Fitting an antibody to a nucleotidyltransferase domain

How can a binder satisfy a surface where arginines sit among small and oily residues? An arginine offers both a charged tip and a flat, greasy flank. Here an antibody Fv faces such a site on a nucleotidyltransferase domain-containing protein from the Terrabacteria group. Every structure and outcome below comes from prediction, not experiment.

Target: MGPVLTPAIDALPDAMDRLIAAFDPIRIVMFGSHARGDARPDSDLDLLVVVPRMPDKRELAAAMLRSLRGIPANIEVIPTDPAEIARRGDMPGDVLRAALREGRTVYERSR

Starting antibody: VH: QVQLVQSGAEVKKPGASVKVSCKASGYTFTSYLMHWVRQAPGQGLEWMGTIDPKNGKTNYAQKFQGRVSMTRDTSTSTVYMELSSLRYEDTAVYYCARDPDNLFRPPIYDDEEVDSYWGQGTLVTVSS VL: QSVLTQPASVSGSPGQSITISCTGTSSDVRRFLFVSWYQQHPGKAPKLMIYEVRKSSSGVSSRFSGSKSGNTASLTISGLQAEDEADYYCFSDAYYQPAVFGGGTKLTVL

The two are predicted to dock like this:
């Protein structure tokens, strides 16, 4: 048995509130089908979450998914930091490049 | 000190409804999901659903969809569970249980306190 | 419908180690990022022992440890004591699926 899923785009404000409060990101970028405008009702909400420093990408990804528990929507999160962006952000075929080029910023920290 | 205090035991007839309350204190009410879990006599734990007390959104087990309603009142830090169309099989102890995770505090910090807190339970007896 | 399968009962002698398994029927590995274990003595509310697969709840003895492999989580109790006799439940709250308890395991200390 699975839950009745909320369209993932409707969960964006709640997901952003939790991610911002818990991880103090520099920036959150929505990418994938929702950013392109060809999302289906069951499409994942894909989020690139730029944090100031990311010592362990896998652990941070798990922590972000932990923060999103209870939301009955398909939300995928990819954490990154400025160092990884500098290293990988222009590599052809890399999801990070695709997200940064095709994505839409939905949150950016004030200066 | 975290506390969850539930309303008292209820005796109901088949077909009636029951509404159980759970008053929370000692923590930030809106930062933790609240679960409702029941346990029939001699049986295991059964998850009924979850409410996000910040926005009131709920997620119910399929078995209870259409019969259960969970609400909250942030001004009194209280969650409610209402179960309608009661049957003999609904006789159980009903618990509210705070989710152990603070959704708005980083879970990777070493100083994060993680524990679960359960109400004392509310016995609901369905009998004719 | 997601089901977590636990053995109905396990037993051990004081001082021994025992392991309780919790196996999912889903192939979604994310369900097992957030497995918790609860202990329940008769007449009492459950108590959180292990969360996030292997992390101890506040004040829980290091005799209780958790692990996972694939879609099976395990609770191991070492140095078994009489007070460990209780019912044990695994609990999973996958990030987009409904939460579920395992069926429970009665631990008897002989």

Numbering runs sequentially along each chain. Each trial is compared with the reference, the best design so far.

1. Should heavy-chain Phe104His + Arg105Asn + light-chain Gln97Leu be kept? Phe104 rests on target Arg18 and Ala21, Arg105 grazes target Ala22, and Gln97 has no steady partner. No; predicted binding weakens. No reliable pose emerges, though histidine may cover that patch less well than a benzene ring.

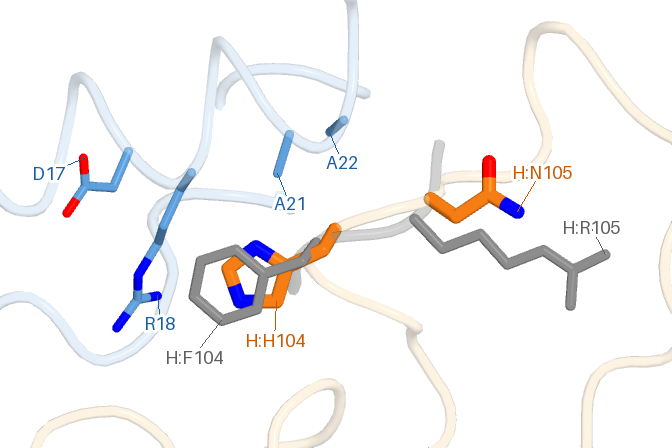
Heavy-chain Phe104His + Arg105Asn near target Arg18, Ala21 and Ala22, with old side chains gray, new ones orange and target residues blue. Here and below, any dashes link polar atoms that lie close in one sampled model; some don't hold up in repeat predictions, and the text doesn't count them.

2. Is heavy-chain Leu103His + Pro107Gln + light-chain Pro98Val good or bad news? Leu103 packs against target Ser67 and hydrogen-bonds to it through the backbone, Pro107 meets target Arg66, and Pro98 has no regular contact. Very bad news: predicted binding drops sharply. The pose is uncertain, but removing prolines may loosen both loops.

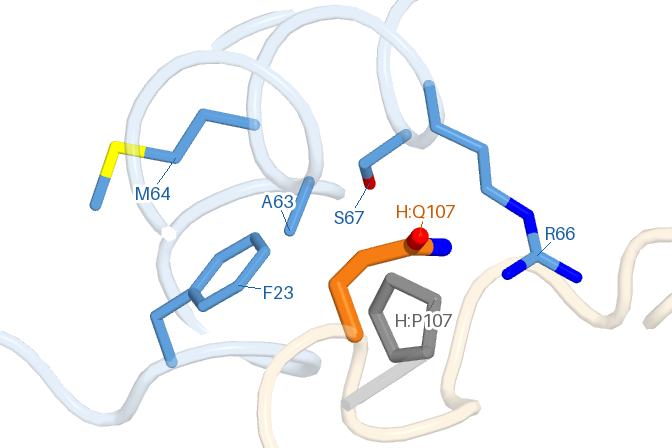
Heavy-chain Pro107Gln, laid onto the reference pose, near target Phe23, Ala63 and Arg66.

3. How does predicted affinity respond to light-chain Tyr51Pro + Gln97Gly? Framework Tyr51 brushes target Arg66, while Gln97 holds nothing steadily. Predicted affinity rises, and this becomes the reference. Pro51 makes no lasting contact and Gly97 only grazes target Pro3, so the contacts do not explain the gain.

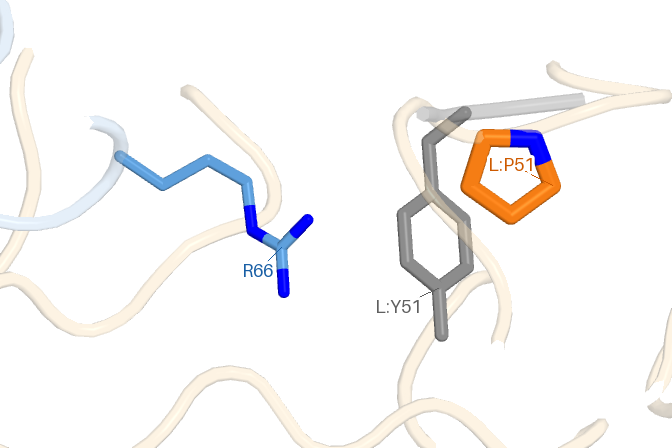
Light-chain Tyr51Pro beside target Arg66.

4. Does binding survive heavy-chain Leu33Phe + Phe104Ile + light-chain Tyr95Asp intact? Leu33 lies against target Arg69 and Gly70, and Phe104 against target Asp17, Arg18 and Ala21. Tyr95 contacts target Leu65 and Ile75, hydrogen-bonding to the latter's backbone. No, it is predicted to weaken greatly. No dependable pose remains, though a charge beside leucine and isoleucine could be costly.

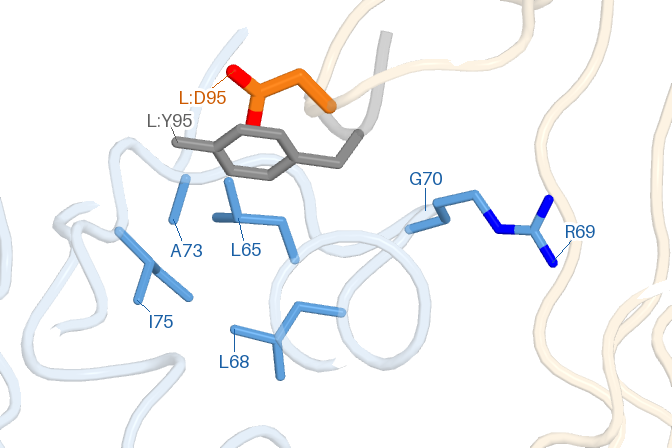
Light-chain Tyr95Asp near target Leu65 and Ile75.

5. Should heavy-chain Leu33Tyr + Leu103Tyr + Arg105Thr go forward? Leu33 touches target Arg69 and Gly70, Leu103 touches target Arg18 and Ser67, and Arg105 skims target Ala22 and Ser67. No; modelled binding is far weaker. The pose is unresolved, but rings may crowd spaces that fit leucine.

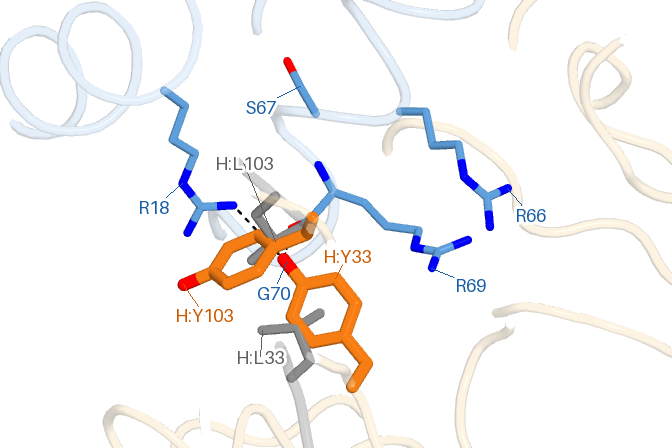
Heavy-chain Leu103Tyr + Leu33Tyr near target Arg18, Ser67, Arg69 and Gly70.

6. What news does heavy-chain Asp101Glu + light-chain Arg31Gln + Gly97Asp bring? Asp101 forms a salt bridge with target Arg69, while Arg31 and Gly97 graze target Pro3. Bad news: expected binding falls steeply. Glu101 only brushes target Arg66 and Arg69, and the other two lose touch. The longer acid perhaps misplaces its charge.

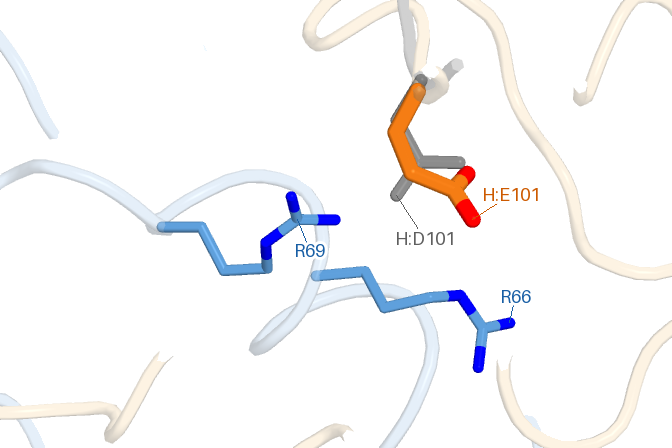
Heavy-chain Asp101Glu beside target Arg66 and Arg69.

7. What happens to predicted affinity with heavy-chain Asp99Ser + light-chain Arg31Gly + Val53Ser? Asp99 pairs with target Arg69, Arg31 skims target Pro3, and Val53 has no steady partner. Predicted affinity falls a long way. The complex cannot be placed confidently, but serine's inability to form that salt bridge is a plausible cause.

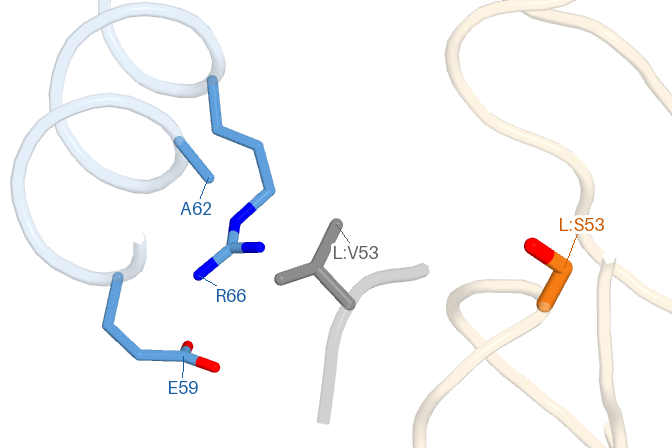
Light-chain Val53Ser, laid onto the reference pose, near target Glu59, Ala62 and Arg66.

8. Does binding come through heavy-chain Asp99Asn + light-chain Arg31His + Tyr95Thr intact? Asp99 bridges to target Arg69, Arg31 grazes target Pro3, and Tyr95 holds target Leu65 and Ile75. No, modelled binding weakens. Asn99 offers Arg69 only a hydrogen bond, His31 loses contact, and Thr95 merely skims the surface. Lost charge pairing and lost packing may both contribute.

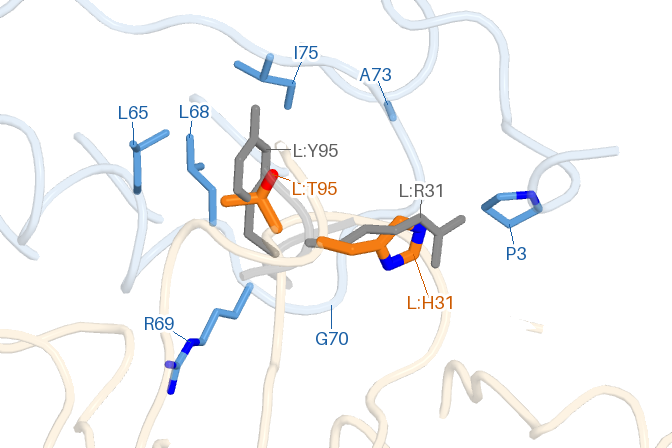
Light-chain Tyr95Thr + Arg31His near target Pro3, Leu65 and Ile75.

9. Should heavy-chain Asp101Phe + Pro107Phe + light-chain Pro51Tyr be adopted? Asp101 pairs with target Arg69, Pro107 lies on target Ala63 and Arg66, and Pro51 has no regular partner. Yes; predicted binding improves greatly, making this the reference. Phe101 lies against target Arg66 and Arg69, and Phe107 covers target Phe23, Leu60 and Ala63, while the restored Tyr51 stays clear. Heavy-chain Pro106 gains a backbone hydrogen bond to Arg66, and heavy-chain Lys57 a salt bridge to target Asp14. Cation–π attraction and nonpolar burial probably help, though neither ring is tested alone.

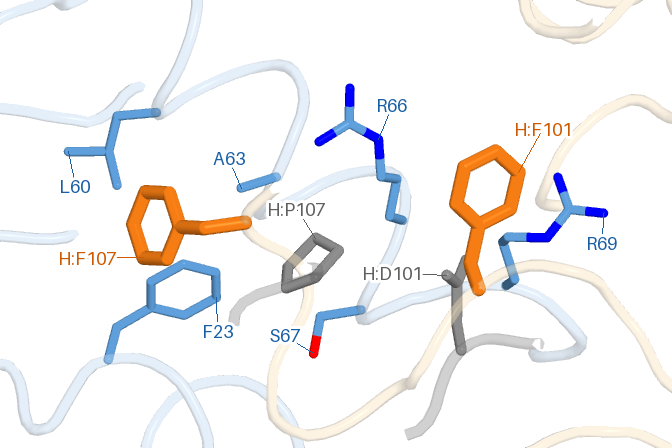
Heavy-chain Pro107Phe + Asp101Phe near target Phe23, Leu60, Ala63, Arg66 and Arg69.

10. Is heavy-chain Phe104Tyr + light-chain Tyr96Lys + Pro98Thr good or bad news? Phe104 rests on target Arg18 and Ala21, Tyr96 on target Ala73 and Asn74, and Pro98 on target Pro3. Good news: predicted binding strengthens, and this is the new reference. Tyr104 and Lys96 keep their predecessors' partners, and Lys96 adds a backbone hydrogen bond to Asn74. Thr98 lets go, and light-chain Tyr95 loses its hold on target Leu65 and Ile75, so the contacts explain the gain poorly.

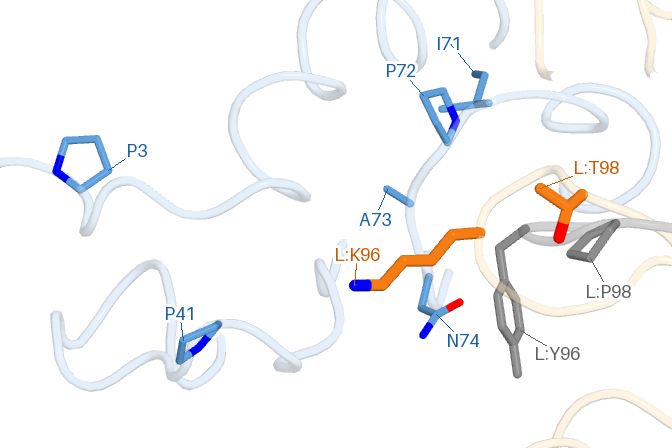
Light-chain Tyr96Lys + Pro98Thr near target Pro3, Ala73 and Asn74.

11. How does predicted affinity change with heavy-chain Asp99Asn + Tyr104Phe + Ile108Ser? Asp99 pairs with target Arg69, Tyr104 covers target Arg18 and Ala21, and Ile108 leans on target Arg66. Predicted affinity falls sharply. Phe104 keeps the same partners, but Asn99 and Ser108 disengage, suggesting that the lost bridge and packing are responsible.

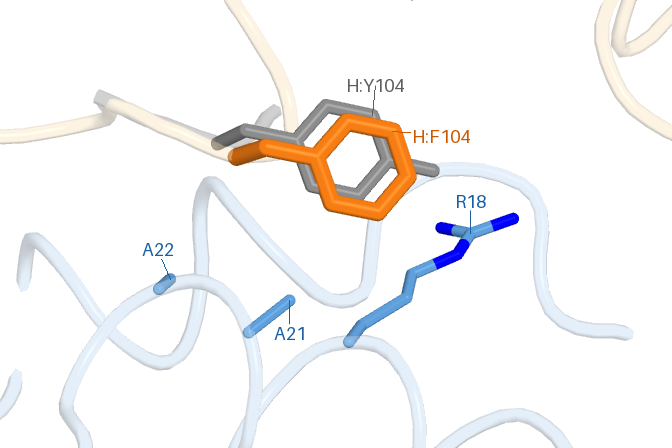
Heavy-chain Tyr104Phe beside target Arg18, Ala21 and Ala22.

12. Does binding survive heavy-chain Phe101His + light-chain Phe34Tyr + Asp93Thr intact? Phe101 contacts target Arg66 and Arg69, Phe34 meets target Leu65, and Asp93 bridges to Arg69. No, computed binding is much weaker. His101 and Tyr34 retain their partners, but Thr93 only grazes Arg69, and heavy-chain Phe107 slips off target Phe23. The missing charge may matter, as may histidine's weaker attraction to cations.

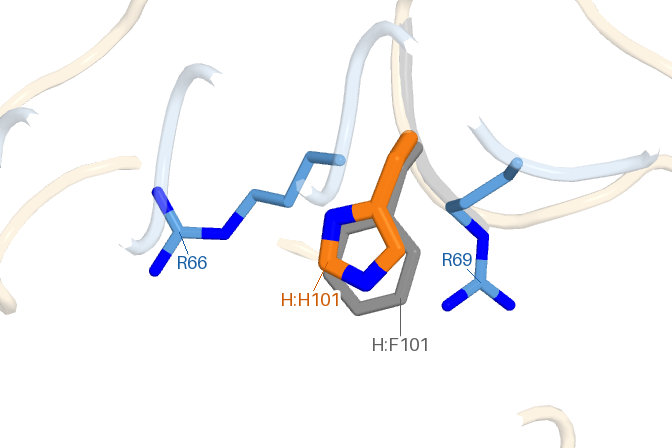
Heavy-chain Phe101His beside target Arg66 and Arg69.

13. Should heavy-chain Asn102Asp + light-chain Ser57Ala + Lys96Tyr go forward? Only Lys96 has steady contacts, with target Ala73 and Asn74, including a backbone hydrogen bond. They are optional; predicted binding is about the same, and the reference stays. Asp102 and Ala57 remain clear of the target, while Tyr96 skims target Ile71 through Asn74. Lysine's hold there therefore seems dispensable.

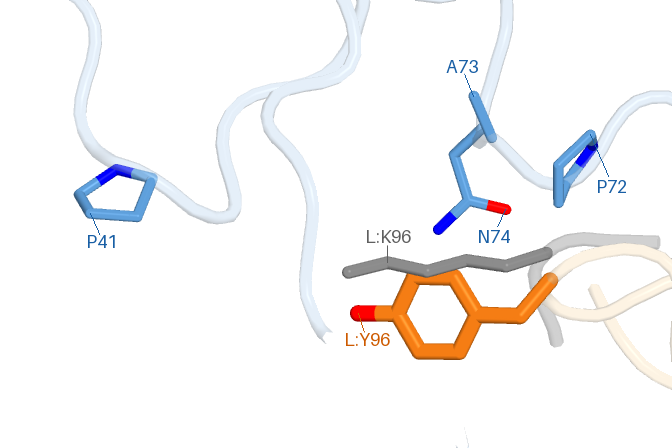
Light-chain Lys96Tyr near target Pro72, Ala73 and Asn74.

14. What news does heavy-chain Phe101Gln + light-chain Glu52Trp + Lys55Trp bring? Phe101 lies against target Arg66 and Arg69, Glu52 pairs with Arg66, and Lys55 puts a like charge near it. Bad news: predicted binding falls greatly. Gln101 and Trp52 pack against Arg66, and Trp55 makes no lasting contact. Losing a ring and a salt bridge probably outweighs any relief from repulsion.

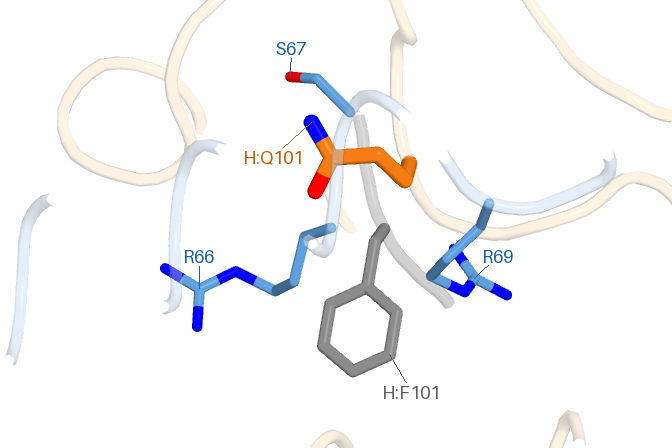
Heavy-chain Phe101Gln near target Arg66, Ser67 and Arg69.

The best design comes from trial 10, with a confidently modelled interface and far better predicted binding than the start. It carries heavy-chain Asp101Phe + Phe104Tyr + Pro107Phe and light-chain Tyr96Lys + Gln97Gly + Pro98Thr.

Final antibody: VH: QVQLVQSGAEVKKPGASVKVSCKASGYTFTSYLMHWVRQAPGQGLEWMGTIDPKNGKTNYAQKFQGRVSMTRDTSTSTVYMELSSLRYEDTAVYYCARDPFNLYRPFIYDDEEVDSYWGQGTLVTVSS VL: QSVLTQPASVSGSPGQSITISCTGTSSDVRRFLFVSWYQQHPGKAPKLMIYEVRKSSSGVSSRFSGSKSGNTASLTISGLQAEDEADYYCFSDAYKGTAVFGGGTKLTVL

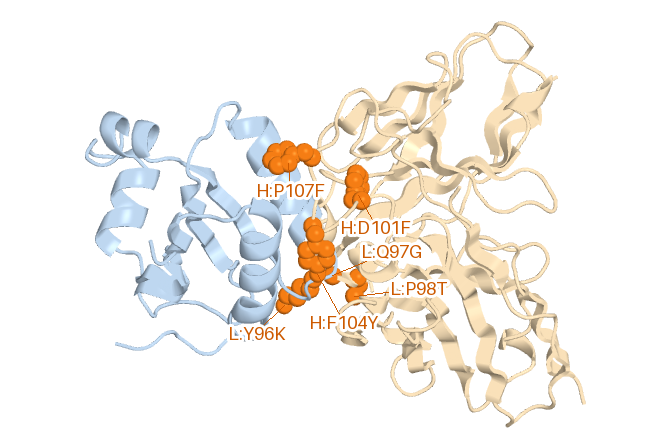
The final complex, with the target pale blue, the antibody pale orange and side chains that differ from the start as orange spheres.

What does this target want? Because mutations come in groups, single-position lessons are inferences. The predictions favor meeting target Arg66 and Arg69 with both acids and a ring: heavy-chain Asp99 and light-chain Asp93 for Arg69, light-chain Glu52 for Arg66, and heavy-chain Phe101 against both. They also favor heavy-chain Phe107 on the nonpolar patch of target Phe23, Leu60 and Ala63, and tyrosine or phenylalanine at heavy-chain 104 over target Arg18 and Ala21. Heavy-chain Leu33, Leu103 and Ile108 supply aliphatic packing, while light-chain 96 appears tolerant. The predictions disfavor neutralizing those three acids, putting rings in place of the two leucines, or trading Phe101 for a polar side chain.